# A minibinder at the sheet edge of a Veg family protein

The surface covered by the binder was the edge of a β-sheet, flanked by a loop and a short helix, on a Veg family protein from Lactobacillaceae.

Target sequence: MMLTIDSIKELLKEHVGDRLKIIAQAGRKRKIEHFGVLKEVYPAVFIVDLDKESDSFERISYSYRDVLTKDIELIFSE

Starting binder, 84 residues: EEEELEELIEAFQELFRSQAEQLSNDGLGEIKFSLESNSEEIIEAVFEKAEDEAEEMEDKNNVQVDLGKSLSEPNKFSLTIKRQ

Here is the predicted structure of the unmutated complex.
Amino acid sequence: MMLTIDSIKELLKEHVGDRLKIIAQAGRKRKIEHFGVLKEVYPAVFIVDLDKESDSFERISYSYRDVLTKDIELIFSE
Amino acid sequence: EEEELEELIEAFQELFRSQAEQLSNDGLGEIKFSLESNSEEIIEAVFEKAEDEAEEMEDKNNVQVDLGKSLSEPNKFSLTIKRQ
Repeated sequence: MMLTIDSIKELLKEHVGDRLKIIAQAGRKRKIEHFGVLKEVYPAVFIVDLDKESDSFERISYSYRDVLTKDIELIFSE
Repeated sequence: EEEELEELIEAFQELFRSQAEQLSNDGLGEIKFSLESNSEEIIEAVFEKAEDEAEEMEDKNNVQVDLGKSLSEPNKFSLTIKRQ
């Protein structure tokens, strides 16, 4: 199966509102884990609302290219 | 490659504007918004554009925008949007 930017966008559109885990590369063999809800899918980026305990809302965006290159792994949960 | 970078910059700027507008509409006190990418070139380019437009966004949406980029985190920048 070949991943493309368009196929990634289609997959993400089906999961808007769903919870996910993000595994992002953090330099030297280190991965950072984020948990949140997939909130919006834009033409070049998508937005995740992070699970944070603070009194402010945190949102993080990623490029679809980072998913394509597997610098970011997305794991959806029910 | 340059065309792809410009598209990403434009998408982020539209996202930035949308978040400032949404803060006003949703009654939120503040939003911290980040862009994270393994491409340091993208991060730097988008950060510079966000910095250039921050004052305009503050005026249009009656918000305060604080931008931050850590030298130890070259793959990420953050901004905080607060309702004034």

The binder's first strand paired with the target's Phe57, Arg59 and Ser61. Its first helix lay across the target's Tyr42, Ala44 and Ile47, and the loop after the strand reached the target's Asp66 and Asp71.

Every structure and every effect on binding described here came from computation, not experiment. Each variant made its replacements in the running best, initially the starting binder.

## The paired strand and the helix beside it

Leu28Met with Ser34Met was predicted to leave binding essentially untouched, and neither was kept. Loop residue Met28 gained contact with the target's Phe57. Met34 preserved the strand's pairing with the target's Arg59 and Ser61, as main-chain bonds need no particular side chain, but lost a further hydrogen bond to Ser61.

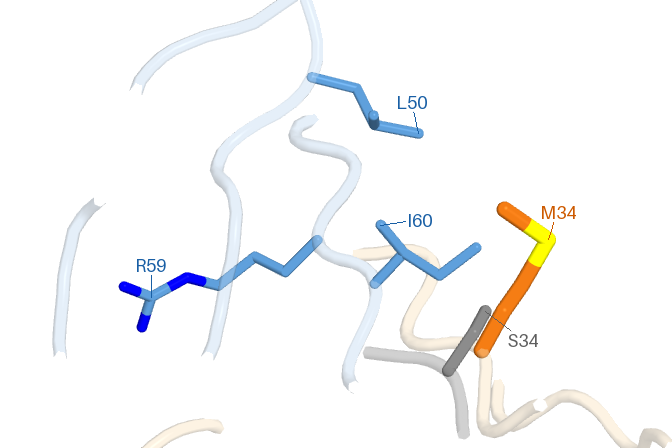
Ser34Met beside the target's Leu50, Arg59 and Ile60, with the old side chain gray, the new one orange and target residues blue. Here and below, any dashes link polar atoms that lie close in one sampled model; some don't hold up in repeat predictions, and the text doesn't count them.

With Glu30Trp and Ile31Asn in place, the target was predicted to be engaged worse than by the running best. Both strand residues had only grazed the target's Phe57. The variant could not be placed reliably, leaving the cause open, and was dropped.

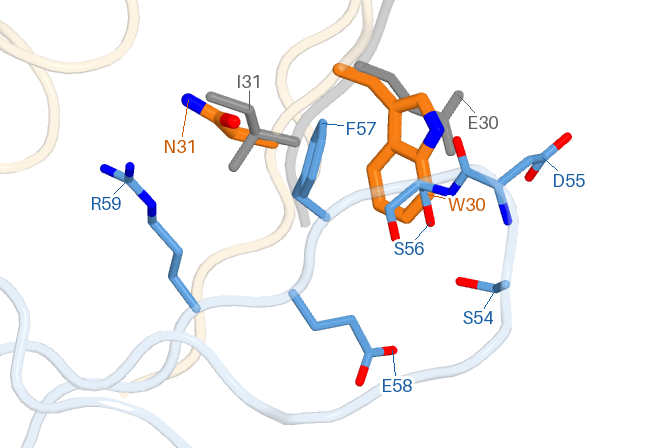
Ile31Asn and Glu30Trp, laid onto the earlier pose, near the target's Ser56, Phe57 and Arg59.

Once Ala11Ser was made, the modelled grip tightened, and this variant became the running best. Alanine on the first helix had scarcely reached the target's Ala44. Serine packed there and hydrogen-bonded to the backbone of Ala44 and Val45, suggesting that a small hydroxyl suited these exposed peptide groups. The binder's Glu14 also settled against the target's Tyr42.

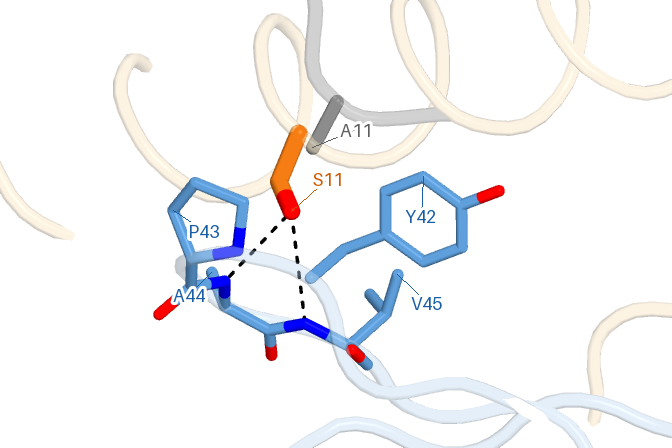
Ala11Ser beside the target's Tyr42, Pro43, Ala44 and Val45.

## The strand and the following loop

For Lys32Leu with Asn38Ala, the prediction was sharply reduced binding, and both were discarded. The binder's Lys32 had paired with the backbone of the target's Arg59, and Asn38 had rested on the target's Asp71. No trustworthy pose emerged. Removing a positive charge near the target's Glu58 may have contributed.

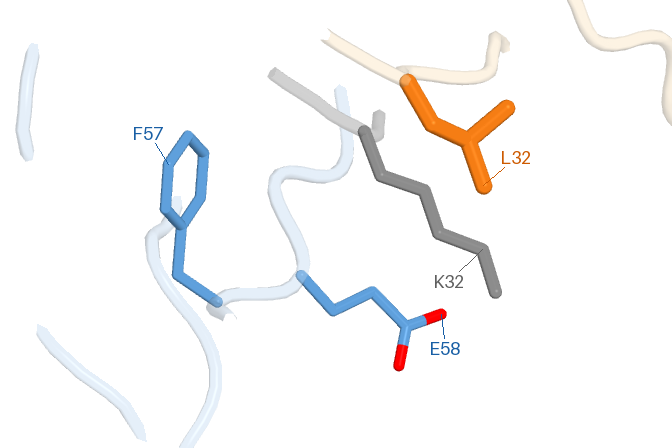
Lys32Leu beside the target's Phe57 and Glu58.

Glu36Thr alone would probably have compromised binding severely, and was rejected. At the strand's end, glutamate had paired with the target's Ser61, lain across Ile60 and Tyr62, and hydrogen-bonded to Tyr62. The variant had no dependable placement; short, branched threonine presumably could not cover the same surface.

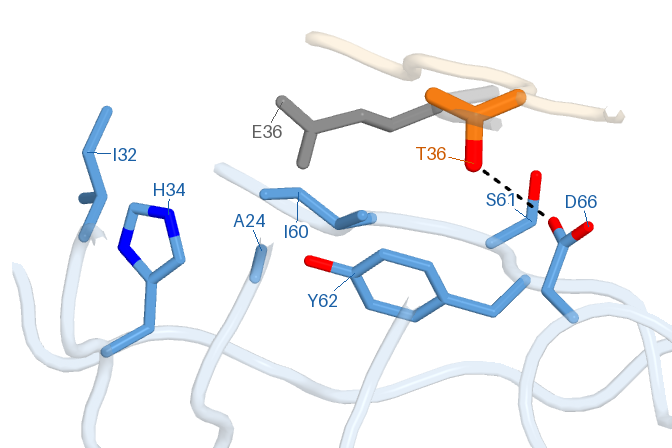
Glu36Thr near the target's Ile60, Ser61 and Tyr62.

With Lys32Leu and Glu36Asn in place, predicted engagement was far worse, and the pair was dropped. No reliable complex was modelled. Asparagine might have fallen short of the target's Tyr62, but the accompanying loss of lysine prevented assigning blame.

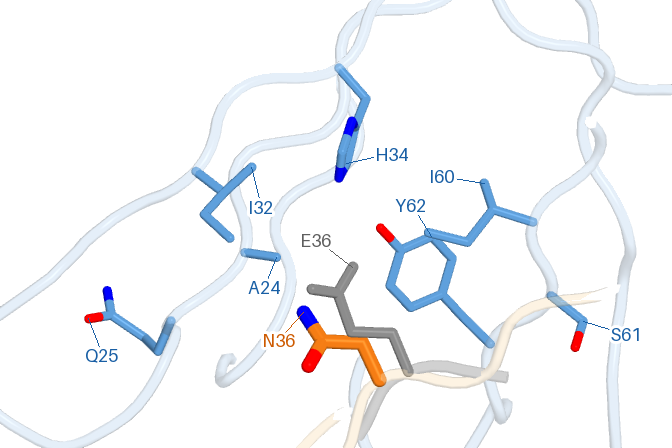
Glu36Asn, laid onto the earlier pose, near the target's Ile60, Ser61 and Tyr62.

## Along the helix and strand

Once Glu7Gln and Ser11Gly were made, the computed grip loosened, and neither was retained. The binder's Glu7 had only brushed the target's Pro43 and Ala44. The new pose was uncertain, but glycine lacks the hydroxyl that had bonded to the target's backbone, and it tends to destabilize helices.

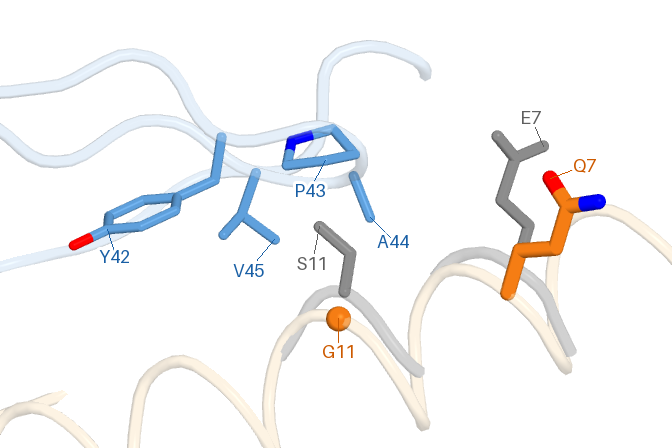
Ser11Gly and Glu7Gln beside the target's Pro43, Ala44 and Val45.

The prediction for Glu4Gly with Ser34Lys was reduced binding, so both were set aside. Gly4 gave up a marginal helix contact with the target's Arg65. Lys34 kept the strand pairing and packed on the target's Ile60, but lost serine's additional bond to Ser61, while the binder's Ser37 released the target's Asp66. Methionine had lost that same Ser61 bond without evident cost, so it was an insufficient explanation.

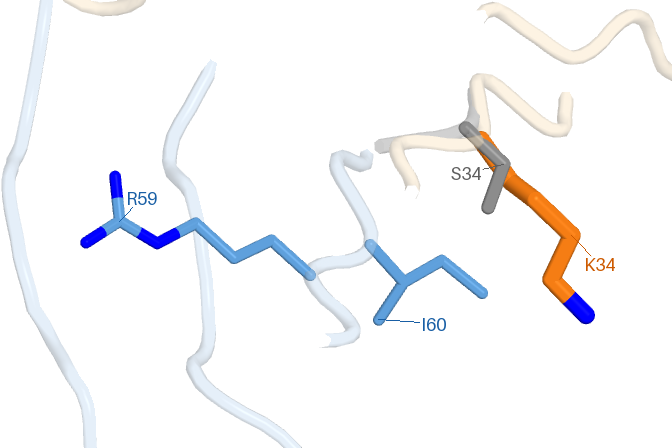
Ser34Lys beside the target's Arg59 and Ile60.

## The loop and the helix face

Asn38Ala alone would probably have left binding unchanged, and was not adopted. Alanine still touched the target's Asp71 and added a backbone hydrogen bond to Asp66. The amide seemed dispensable, which pointed to Lys32Leu as the likelier liability in their earlier combination.

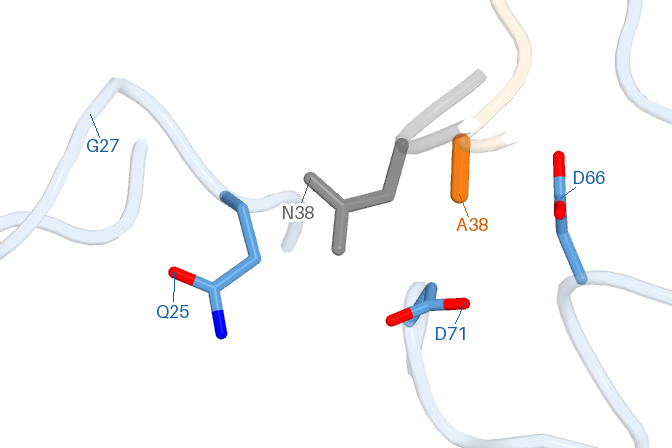
Asn38Ala near the target's Gln25, Asp66 and Asp71.

With Leu15Asn and Asn38Ser in place, the target was predicted to be engaged about as well as before, and the running best stood. Leucine had covered the target's Tyr42, Val45 and Ile47; asparagine kept only Tyr42, adding a hydrogen bond to it. Ser38 bonded to the target's Asp66 and Asp71. Polar gains may have offset lost hydrophobic packing.

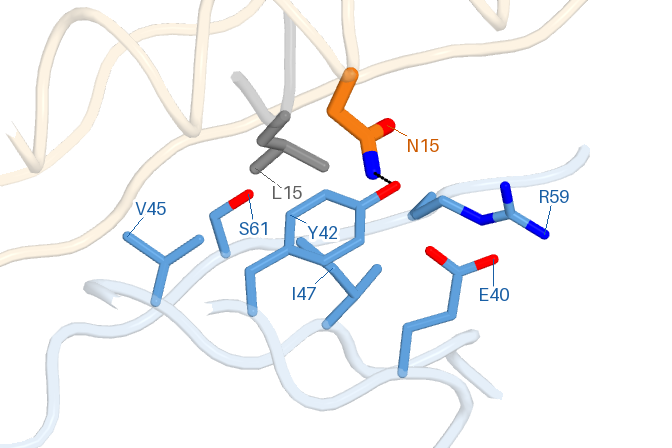
Leu15Asn near the target's Tyr42, Val45 and Ile47.

## Between the helix and the sheet

Once Gln13Met and Phe33Leu were made, the modelled grip tightened, giving a new running best. Helix position 13 made no lasting target contact either way, and Leu33 packed on the target's Arg59 as phenylalanine had. Nearby, the binder's Lys32 and Ser34 engaged the target's Glu58. The smaller leucine may have let the strand settle, although neither replacement was tested alone.

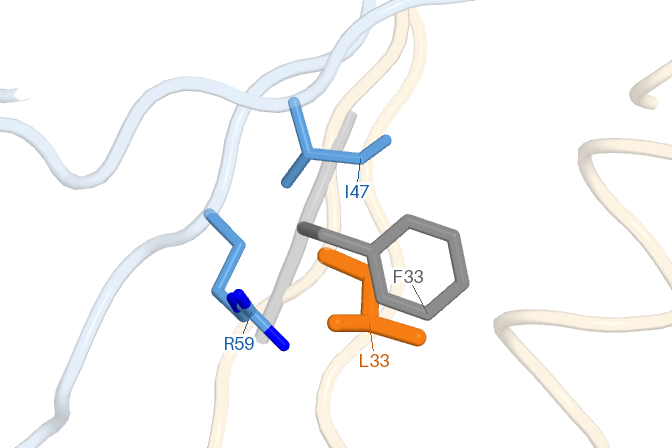
Phe33Leu beside the target's Ile47 and Arg59.

For Phe12Asp with Leu15Trp, the prediction was greatly reduced binding, and both were discarded. The binder's Phe12 had grazed the target's Ser61, and Leu15 had packed on Tyr42 and Ile47. No credible pose resulted. A charge on this hydrophobic helix face, or crowding by tryptophan, could have been responsible.

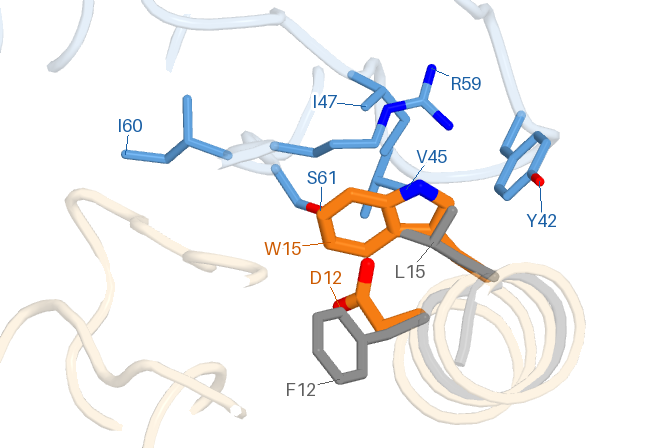
Leu15Trp and Phe12Asp, laid onto the earlier pose, near the target's Tyr42, Ile47 and Ser61.

Ser11Glu with Leu33Ala would probably have compromised binding, and the pair was rejected. Glu11 still bonded to the backbone of the target's Ala44 and Val45, whereas Ala33 hardly reached Arg59. Lost packing at the binder's position 33 was a plausible cause, though the larger, charged residue at 11 could also have mattered.

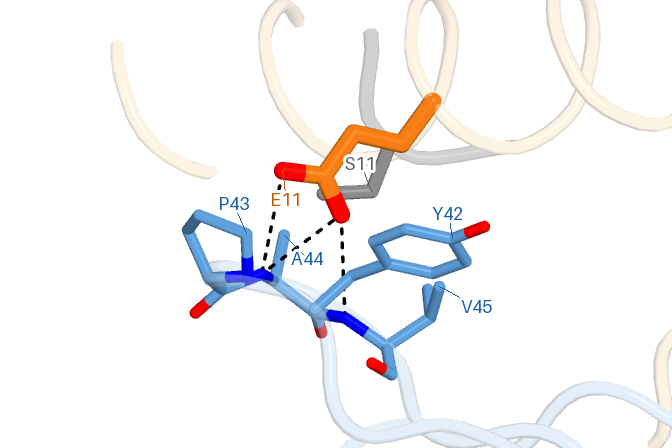
Ser11Glu beside the target's Pro43, Ala44 and Val45.

## The margins of the interface

With Asn38Ala and Ile42Asp in place, predicted engagement was better, and both were carried forward. Position 38 traded contact with the target's Gln25 for packing on Asp71 and a backbone bond to Asp66. Position 42, on the binder's second helix, had no steady target contact before or after. Since Asn38Ala had been neutral in an earlier background, the contacts did not explain the gain.

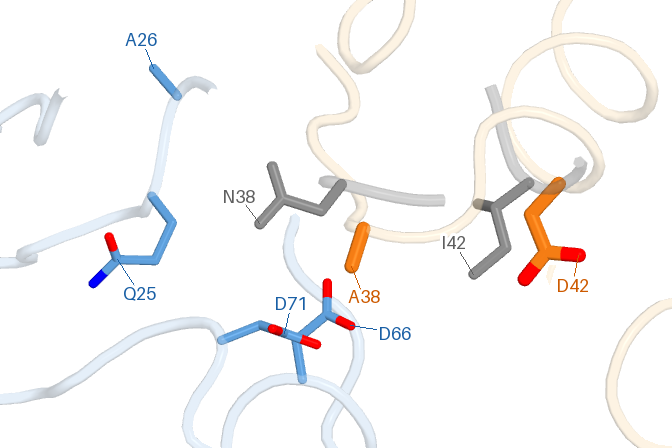
Asn38Ala and Ile42Asp, with the target's Gln25, Asp66 and Asp71.

Once Gln19Met and Ile31Ser were made, the computed grip loosened, and neither was kept. Met19 on the helix still touched the target's Arg59 but lost glutamine's hydrogen bond. Ser31 surrendered isoleucine's packing on the target's Phe57 and Arg59. Either loss could have counted.

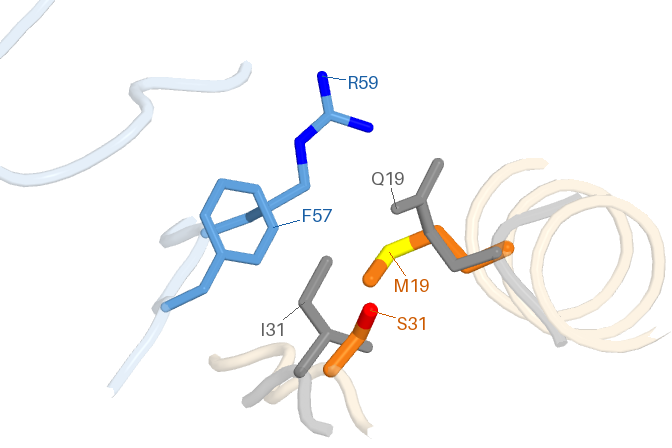
Ile31Ser and Gln19Met beside the target's Phe57 and Arg59.

## The strand's end and the first helix

The prediction for Glu7Pro with Glu36Asp was sharply reduced binding, and both were dropped. The pose shifted. Asp36 abandoned the target's His34, Ile60, Ser61 and Tyr62 for Ser63 and a salt bridge with Arg65, close to the like-charged Asp66. Proline may also have distorted the helix, where the binder's Glu4 lost the target's Arg65 and Ser11 lost Ala44.

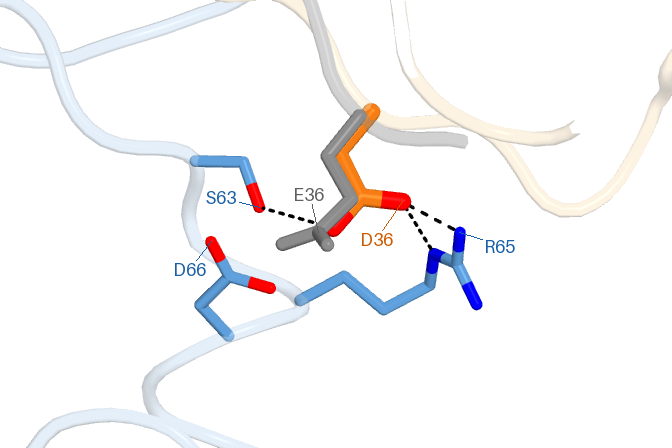
Glu36Asp near the target's Ser63, Arg65 and Asp66, with the old binder laid onto the new pose.

Leu35Phe with Glu36Gln would probably have left binding much the same, and the running best stayed. Phe35 only skimmed the target's Ser61, where leucine had packed. Gln36 lost the hydrogen bonds to the target's His34 and Tyr62 but preserved Ser61 pairing and packing on Ile60 and Tyr62. Length therefore seemed more important than charge at 36.

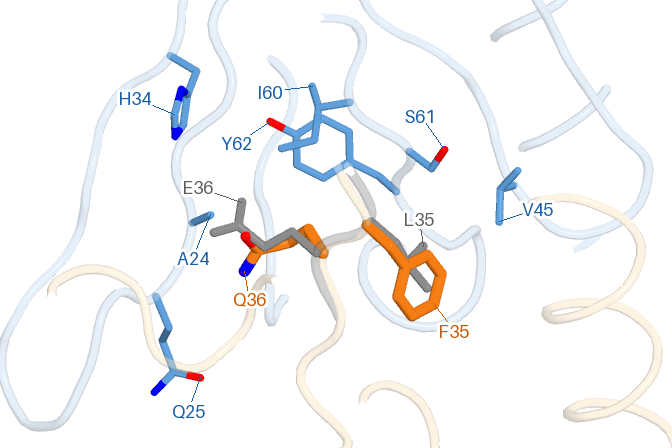
Glu36Gln and Leu35Phe near the target's Val45, Ile60, Ser61 and Tyr62.

With Gln22Glu and Ser37Phe in place, the target was predicted to be engaged better, and this became the running best. Helix position 22, previously out of contact, formed salt bridges with the target's Lys39 and Arg59, despite nearby Glu40. Loop position 37 went from grazing the target's Asp66 to packing on Val45 and Ser63. Charge pairing and added burial could each have helped.

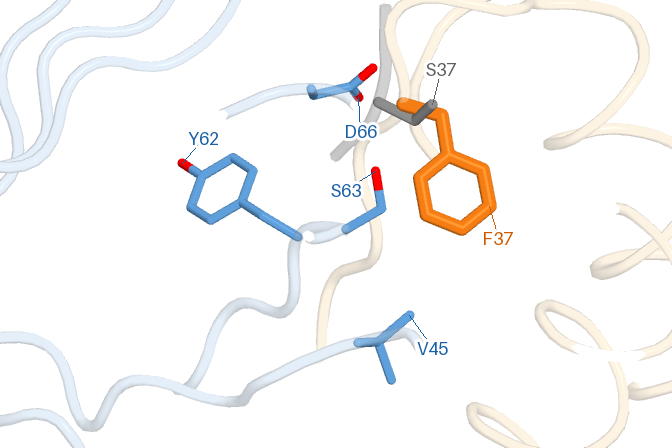
Ser37Phe near the target's Val45, Tyr62, Ser63 and Asp66.

Once Leu15Val and Glu36Asn were made, the modelled grip was far looser, and both were rejected. Val15 still packed on the target's Tyr42 and Ile47, and Asn36 still met Ser61 and Tyr62. The binder's Ser11, Ser18 and Gln19 lost contacts with the target's Val45 backbone, Tyr42 and Ile47, respectively, but others formed. The contacts poorly explained so large a fall, although it matched every other shortening at 36.

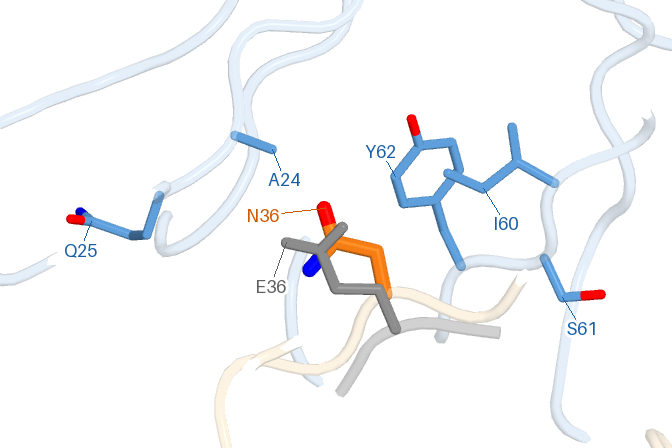
Glu36Asn beside the target's Ile60, Ser61 and Tyr62.

## The complete interface

The best design combined Ala11Ser, Gln13Met, Gln22Glu, Phe33Leu, Ser37Phe, Asn38Ala and Ile42Asp. Its interface was modelled with confidence, and its predicted binding far exceeded the starting binder's.

Final sequence: EEEELEELIESFMELFRSQAEELSNDGLGEIKLSLEFASEEDIEAVFEKAEDEAEEMEDKNNVQVDLGKSLSEPNKFSLTIKRQ

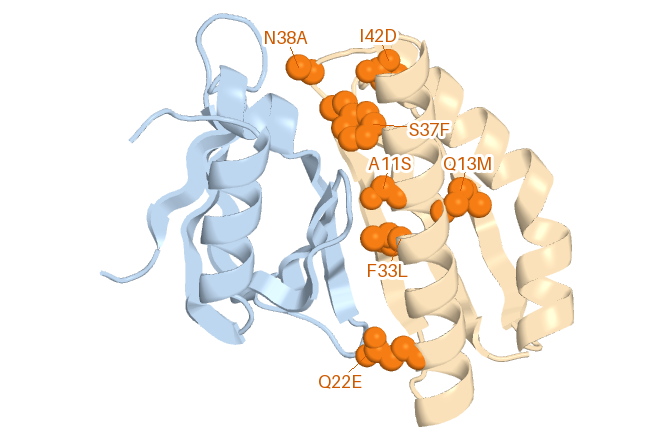
The whole final complex, with the target pale blue, the binder pale orange and side chains differing from the start as orange spheres.

The predictions favored a binder strand paired with the target's Phe57, Arg59 and Ser61, ending in a long glutamate or glutamine at 36 beside the target's Tyr62. On the helix, they favored serine at 11 against the target's Ala44 and Val45 backbone, the only gain traced to a single replacement. Leucine at 15 and glutamine at 19 were retained facing the target's Tyr42, Ile47 and Arg59.

With support only from paired replacements, they also favored an acid at 22 near the target's Lys39 and Arg59, leucine at 33, and an aromatic ring at 37 over the target's Val45. Binder position 38 accepted small residues.

The predictions argued most strongly against shortening the binder's residue 36. Less certainly, they disfavored losing Lys32, placing small polar residues at 31 or alanine at 33, introducing glycine or proline into the first helix, and combining charge at 12 with bulk at 15.